Researcher: One isoleucine on the target, a sulfite reductase from Hyphomicrobiaceae, touches two loops of our nanobody at once.

The target sequence is MPNIITANLLRTGDVVYFAGLNNWVREIGDATVAKDKDELSELEKTAQRDVESQRVISVYAMDVELVDGRPEPRSVRERIRAALGPSV

The starting nanobody is QVQLVESGGGLVQAGGSLRLSCVVSGSIPNFGYMGWYRQAPGKQRELVAAIPDGGSIIYVDSVKGRFTISKDNAKKTVYLQMNSLKPEDTADYFCNLMPKGPPGPPVWGQGTQVTVSS

The predicted pose of the binder on its target:
């Protein structure tokens, strides 16, 4: 099952998705995808550094579907969360 | 399911104090993080204070020593005591809850306006 990592930015409360160390994107389709558990473990280790530095909070892995190679939410709950978007 | 209702905002002179309250209603399976954010017109929303799961309180530097966040679990209420208020503190203040794990989106209150006049 493909997974991505999501969190909230501490400074703004915005929902974000992991795309590399110090690189959290607002669009779920731009997130780095883990194809298996080994890749997910690597992404989680890297993302944890941003948790330790208090850049983000509430970090977790979520299931996604790949649509034309881009991740999309599998659940209604995660779709709603993604739609909250930035605080303009 | 979960709702947050802020109160306690208003107009206050510089140097004054206000206490904001945030009442949590509904069923919360898992507390993760609760906090206060603020947004002034034309500016990005910013953290004010937070109580993360695990109890370590966080304050933005601009409010340290002036603001105190606390909670009363029996009343399901989070407070923000704001002392020595400055005109720069003028903003809409929002209570926020981010459930632990993937139970759903973060929950925001409707906001309560704080206006600090000189």
């Amino acid at each position: 099952m493909p997974n991505i990592i999501t969190a909230n930015l501490l400074r703004t409360g915005d929902v974000v998705y992991f795309a590399g160390l110090n690189n959290w994107v607002r669009e779920i389709g731009d997130a780095t995808v883990a194809k298996d558990k080994d890749e997910l473990s690597e992404l989680e280790k890297t993302a944890q550094r941003d948790v330790e530095s208090q850049r983000v909070i509430s970090v977790y892995a979520m299931d996604v579907e790949l649509v034309d190679g881009r991740p999309e939410p599998r659940s209604v709950r995660e779709r709603i969360r993604a739609a909250l978007g930035p605080s303009v | 399911q979960v709702q947050l209702v802020e109160s306690g905002g208003g107009l206050v002179q510089a140097g004054g104090s206000l206490r904001l309250s945030c009442v949590v209603s509904g069923s919360i399976p898992n507390f993760g993080y609760m906090g206060w954010y603020r947004q002034a017109p034309g500016k990005q929303r910013e953290l004010v204070a937070a109580i993360p799961d695990g109890g370590s309180i966080i304050y933005v530097d601009s409010v340290k020593g002036r603001f105190t966040i606390s909670k009363d679990n029996a009343k399901k209420t989070v407070y923000l005591q704001m002392n020595s208020l400055k005109p720069e503190d003028t903003a809409d203040y929002f209570c926020n809850l981010m459930p632990k794990g993937p139970p759903g989106p973060p929950v925001w209150g409707q906001g309560t306006q704080v206006t600090v006049s000189s």

Modeller: That is Ile57, numbering sequentially along each chain. It meets the binder's CDR1 and CDR3, while the binder's framework lies against target residues Leu10 to Asp14. All structures and binding outcomes here are predictions, computed rather than measured.

Researcher: Each trial mutates the baseline, the best binder so far. True or false: methionine 98 to arginine boosts affinity.

Modeller: False; predicted affinity falls. In CDR3, Met98 rests against the target's Asn8, Gly13 and Ile57. With arginine the complex cannot be placed reliably, perhaps because charge suits this uncharged patch poorly.

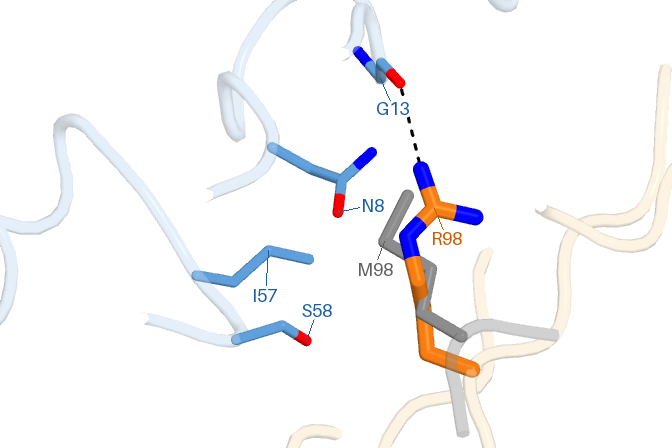
Methionine 98 (gray) to arginine (orange), with target Asn8, Gly13, Ile57 and Ser58 in blue. Throughout, dashed lines are the polar contacts of just the one model drawn; only those that persist from model to model count as bonds in the text.

Researcher: Does glycine 101 to isoleucine enhance affinity?

Modeller: No, predicted affinity is comparable. This CDR3 glycine only grazes target Tyr60, and isoleucine finds no lasting partner. Binder Pro105 gains target Arg77 while binder Pro102 loses Tyr60, possibly an even trade. Glycine stays.

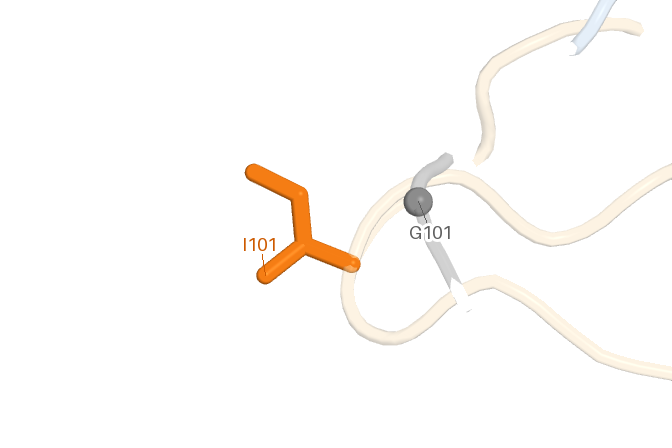
Glycine 101 to isoleucine, with the old binder overlaid on the new pose.

Researcher: Claim: isoleucine 58 to tyrosine makes a better binder. Agree?

Modeller: Disagree; it is predicted to bind worse. Ile58, in CDR2, brushes the target's Leu10 and Gln54. Tyrosine leaves the binder's placement uncertain, so the contacts cannot say why.

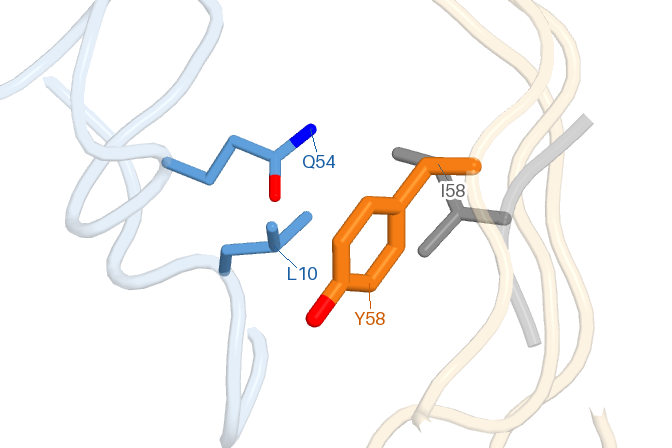
Isoleucine 58 to tyrosine, with target Leu10 and Gln54.

Researcher: Does tyrosine 33 to phenylalanine tighten the hold?

Modeller: Yes, in the prediction, and it becomes the baseline. Either ring at this CDR1 position lies against target Leu10 and Ile57. Those greasy partners probably favor losing the hydroxyl, even though binder Met98 slips off target Gly13.

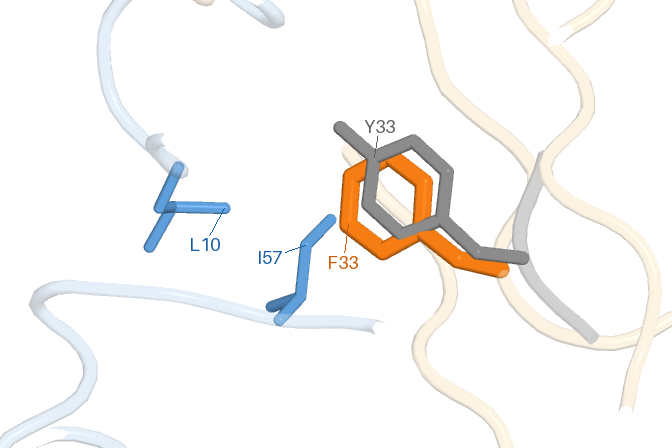
Tyrosine 33 to phenylalanine, with target Leu10 and Ile57.

Researcher: True or false: phenylalanine 33 to arginine raises affinity.

Modeller: False; computed affinity drops. Arginine keeps target Ile57 but loses Leu10, and binder Arg45 leaves target Ser87. Neither hydrocarbon side chain offers the new charge a partner.

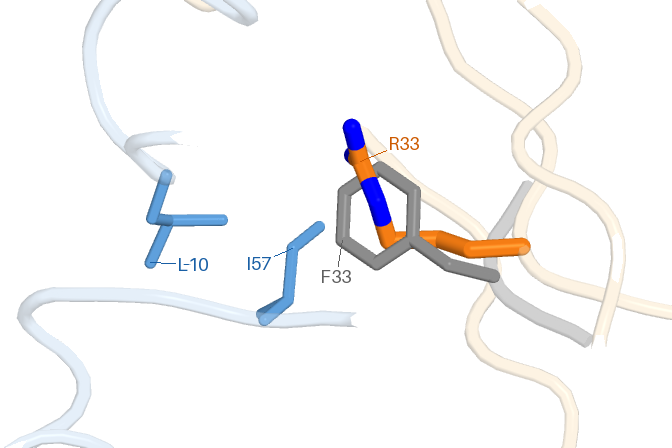
Phenylalanine 33 to arginine, with target Leu10 and Ile57.

Researcher: Does phenylalanine 33 to alanine, together with proline 103 to leucine, enhance affinity?

Modeller: No, predicted affinity is greatly diminished. Alanine removes the ring covering target Leu10 and Ile57, while leucine replaces a CDR3 proline skimming target Arg77. No dependable arrangement emerges, and neither mutation can be blamed alone.

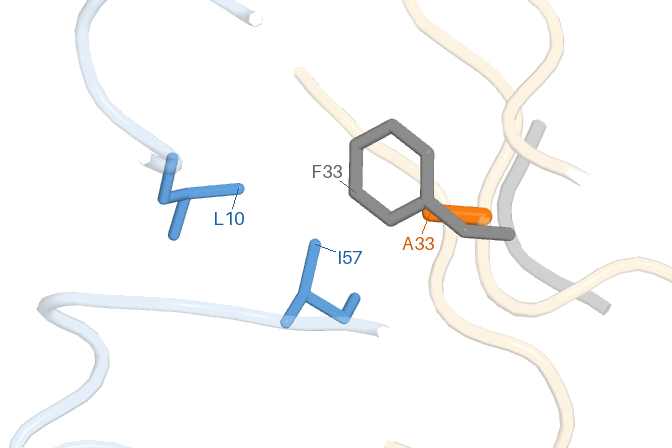
Phenylalanine 33 to alanine, with target Leu10 and Ile57.

Researcher: Claim: proline 106 to threonine improves binding.

Modeller: Disagree; the prediction is about equal, so proline stays. Pro106, in CDR3, nestles against target Val15, Arg81 and Leu84, whereas threonine merely grazes Asn8. The contacts don't explain why that loss costs so little.

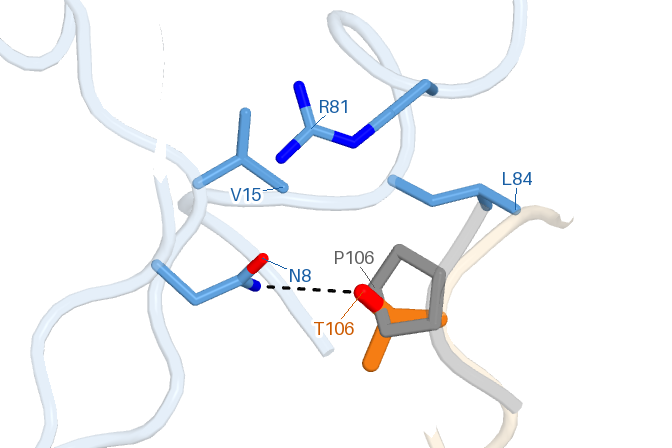
Proline 106 to threonine, with target Asn8, Val15, Arg81 and Leu84.

Researcher: Does proline 105 to serine grip more tightly?

Modeller: Yes, as modelled, and it joins the baseline. Both residues lean on target Arg81, but now the backbone of binder Gly104 hydrogen-bonds to target Tyr60, and binder Met98 regains target Gly13. Removing proline's constraint may let CDR3 settle better.

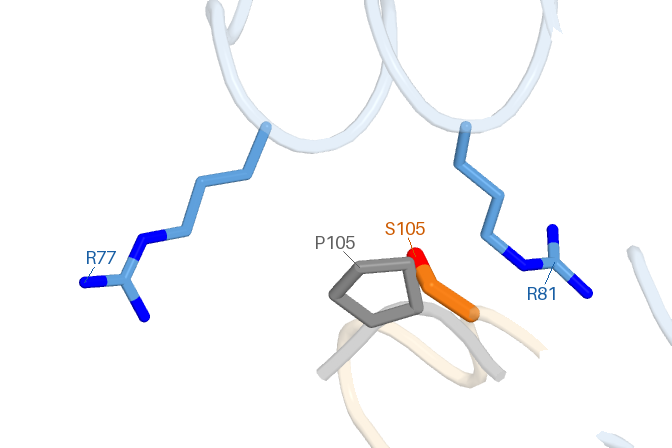
Proline 105 to serine, with target Arg77 and Arg81.

Researcher: True or false: proline 52 to tyrosine plus methionine 98 to threonine boosts affinity.

Modeller: True, predicted affinity rises, and both carry forward. Pro52, in CDR2, has no steady partner, whereas tyrosine reaches target Ile57. Thr98 keeps target Asn8 and Ile57 but gives up Gly13. Covering Ile57 more fully may help, though the credit cannot be divided.

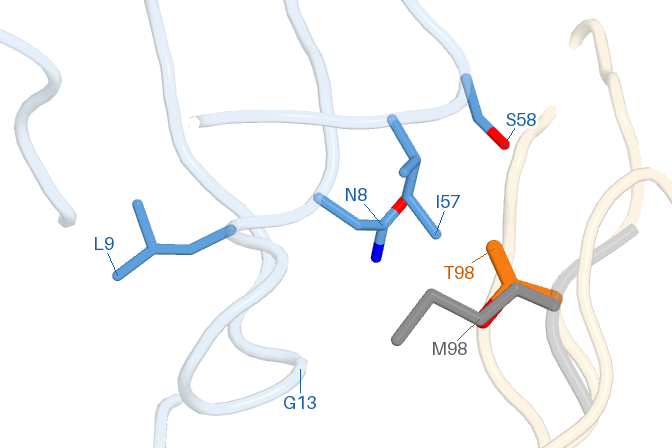
Methionine 98 to threonine, with target Asn8, Gly13, Ile57 and Ser58.

Researcher: Does serine 105 to proline enhance affinity on this baseline?

Modeller: No, computed affinity falls sharply. Proline still touches target Arg81, but binder Gly104 loses its backbone hydrogen bonds to target Tyr60 and Arg81, and binder Pro103 leaves target Arg77. Serine seems to matter through the loop shape it allows.

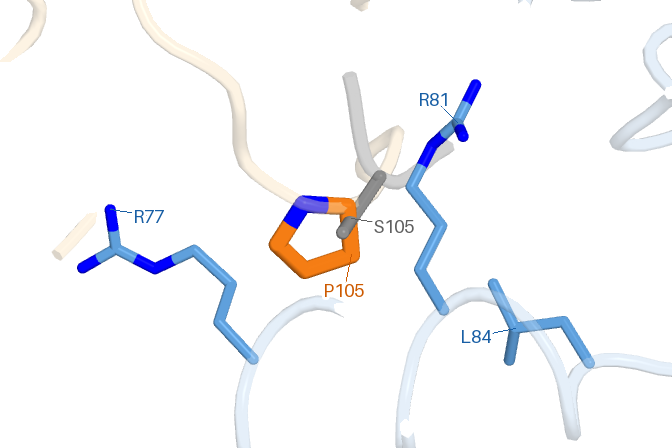
Serine 105 to proline, with target Arg77, Arg81 and Leu84.

Researcher: Claim: proline 103 to aspartate with glycine 104 to threonine binds better.

Modeller: Disagree; it is predicted to bind far worse. Asp103 keeps target Arg77 and adds a backbone hydrogen bond there, but no salt bridge. Thr104 keeps the bond to target Arg81 and loses Tyr60, while binder Ser105 leaves Arg81. Either mutation could be distorting the loop.

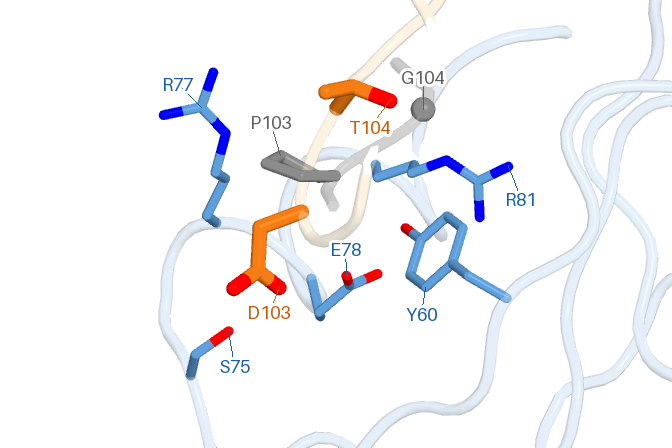
Proline 103 to aspartate and glycine 104 to threonine, with target Tyr60, Arg77, Glu78 and Arg81.

Researcher: Does proline 102 to leucine hold on more tightly?

Modeller: No; the modelled grip loosens greatly. Proline sits against target Tyr60, while leucine finds no stable contact. Binder Pro103 shifts from target Arg77 to Ser58, binder Pro99 loses its backbone bond to Ser58, and binder Thr98 leaves target Ile57. CDR3 appears displaced, which a new bond from binder Arg45 to target Ser87 doesn't offset.

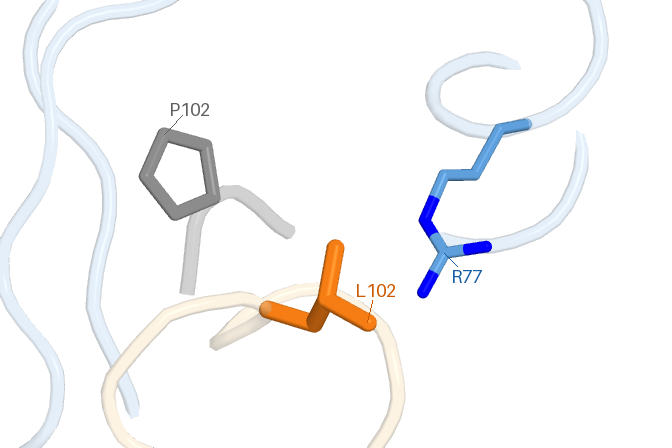
Proline 102 to leucine, with target Arg77 and the old binder overlaid on the new pose.

Researcher: True or false: phenylalanine 33 to arginine boosts affinity on the present baseline.

Modeller: False; predicted affinity plunges. The ring's contacts with target Leu10 and Ile57 give way to an unresolved placement, again suggesting that charge is unwelcome here.

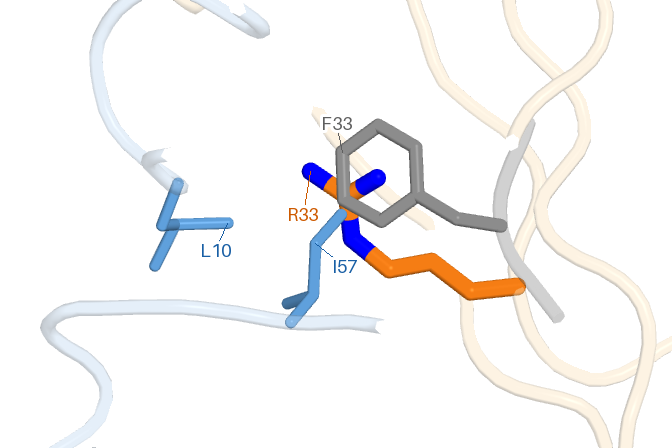
Phenylalanine 33 to arginine, with target Leu10 and Ile57.

Researcher: Does proline 103 to glycine enhance affinity?

Modeller: No, predicted affinity is diminished. Glycine trades proline's contact with target Arg77 for backbone hydrogen bonds to Tyr60 and Glu78. Meanwhile binder Pro99, Gly104 and Ser105 lose target Ser58, Tyr60 and Arg81, respectively. Added flexibility probably unsettles the neighbors.

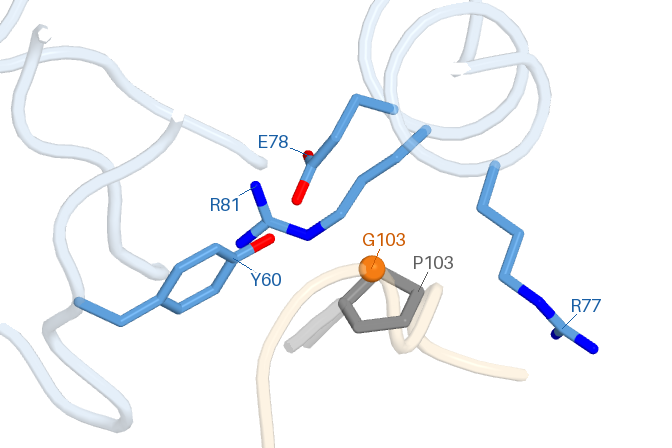
Proline 103 to glycine, with target Tyr60, Arg77, Glu78 and Arg81.

Researcher: Claim: proline 106 to alanine makes a better binder.

Modeller: Disagree; computed binding is far worse. Alanine abandons target Val15 and Leu84 and just brushes Asn8. Binder Gly104 also loses target Tyr60, and binder Ser105 loses target Arg81. Since threonine was tolerated earlier, proline may matter more now that the loop makes these neighboring contacts.

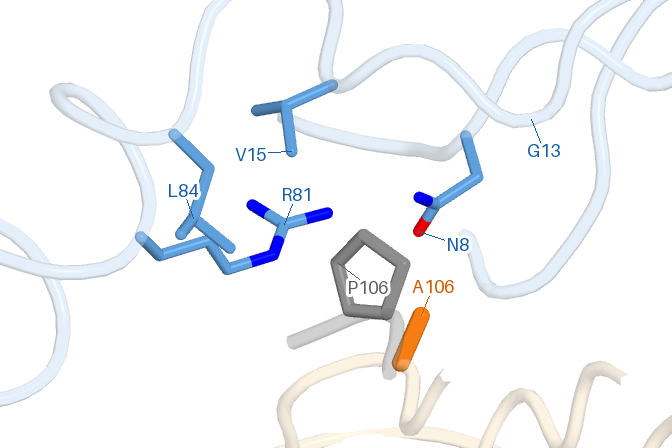
Proline 106 to alanine, with target Asn8, Val15, Arg81 and Leu84.

Researcher: Does proline 103 to valine tighten the hold?

Modeller: No; the predicted hold is much weaker. Valine hardly reaches target Arg77, binder Gly104 loses its backbone bonds to target Tyr60 and Arg81, and binder Ser105 leaves Arg81. Proline's ring likely sets a turn that a similarly sized side chain cannot.

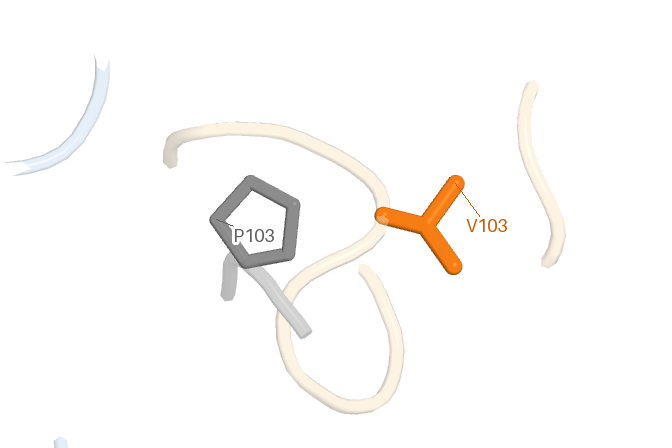
Proline 103 to valine, with the old binder overlaid on the new pose.

Researcher: True or false: phenylalanine 33 to isoleucine raises affinity.

Modeller: True, computed affinity rises, giving a new baseline. Isoleucine keeps target Ile57 and lets go of Leu10, so added contact isn't the explanation. A compact hydrophobic side chain may simply fit better.

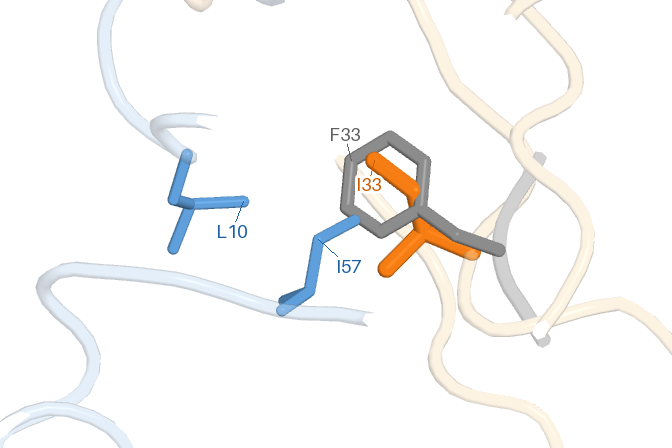
Phenylalanine 33 to isoleucine, with target Leu10 and Ile57.

Researcher: Does glycine 104 to histidine enhance affinity?

Modeller: No, predicted affinity is lower. Histidine keeps the backbone bond to target Arg81 but rests against Tyr60 instead of hydrogen-bonding to it. Having no side chain may let glycine take the shape both bonds need.

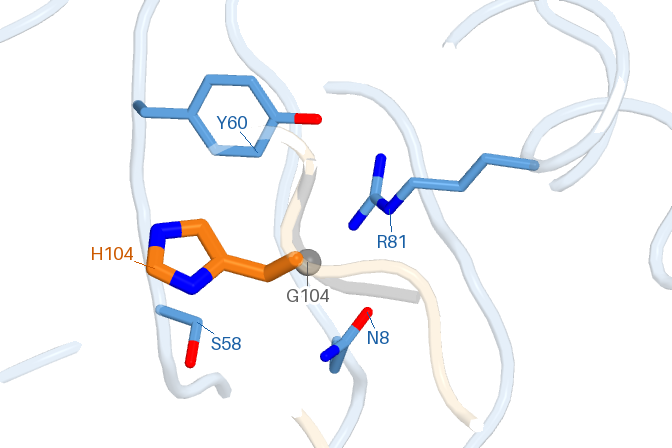
Glycine 104 to histidine, with target Asn8, Ser58, Tyr60 and Arg81.

Researcher: Claim: proline 106 to valine improves binding.

Modeller: Disagree; modelled binding is far worse. Valine moves from target Val15 and Leu84 to Asn8, Ile57 and Ser58, bonding to Ser58 through the backbone. Binder Tyr37, Arg45 and Thr98 gain contacts, but Tyr52 and Thr98 both lose target Ile57, and Thr98 loses Asn8. The interface seems to shift into a poorer fit.

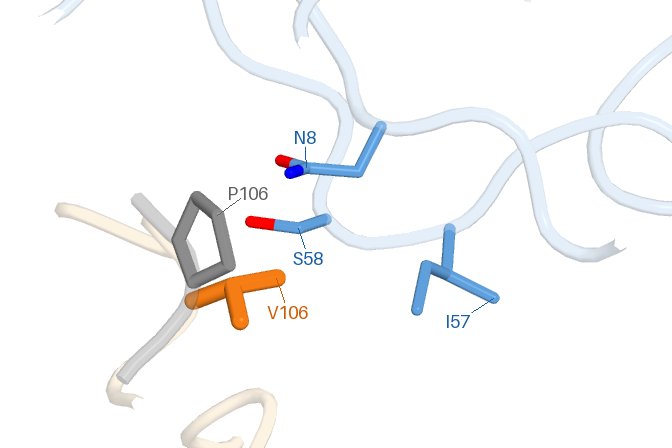
Proline 106 to valine, with target Asn8, Ile57 and Ser58 and the old binder overlaid on the new pose.

Researcher: Which design is best overall?

Modeller: The one carrying Ile33, Tyr52, Thr98 and Ser105. It is predicted to bind far better than the start, with a confidently modelled interface.

Its sequence is QVQLVESGGGLVQAGGSLRLSCVVSGSIPNFGIMGWYRQAPGKQRELVAAIYDGGSIIYVDSVKGRFTISKDNAKKTVYLQMNSLKPEDTADYFCNLTPKGPPGSPVWGQGTQVTVSS

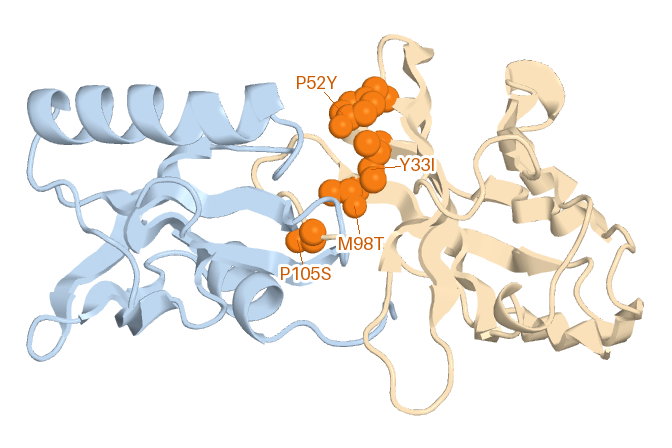
The final complex, with the target pale blue, the binder pale orange and the mutated side chains as orange spheres.

Researcher: So what does this target want from a binder?

Modeller: The predictions favor surrounding target Ile57 with uncharged side chains: compact, hydrophobic Ile33, plus Tyr52 and Thr98, which were only tried together. Binder Tyr37, Gln44, Arg45, Leu47 and Trp108 cover target Leu10 to Asp14, including an Arg45 salt bridge to Asp14, though these framework positions were never varied.

Along target Tyr60, Arg77, Arg81 and Leu84, CDR3's shape seems to count most. The predictions favor prolines at binder positions 102, 103 and 106, glycine at 104 for its backbone hydrogen bonds, and serine at 105. They argue against arginine at 33 or 98, tyrosine at 58, proline at 105, and mutations that win new contacts by dislodging the loop's existing ones.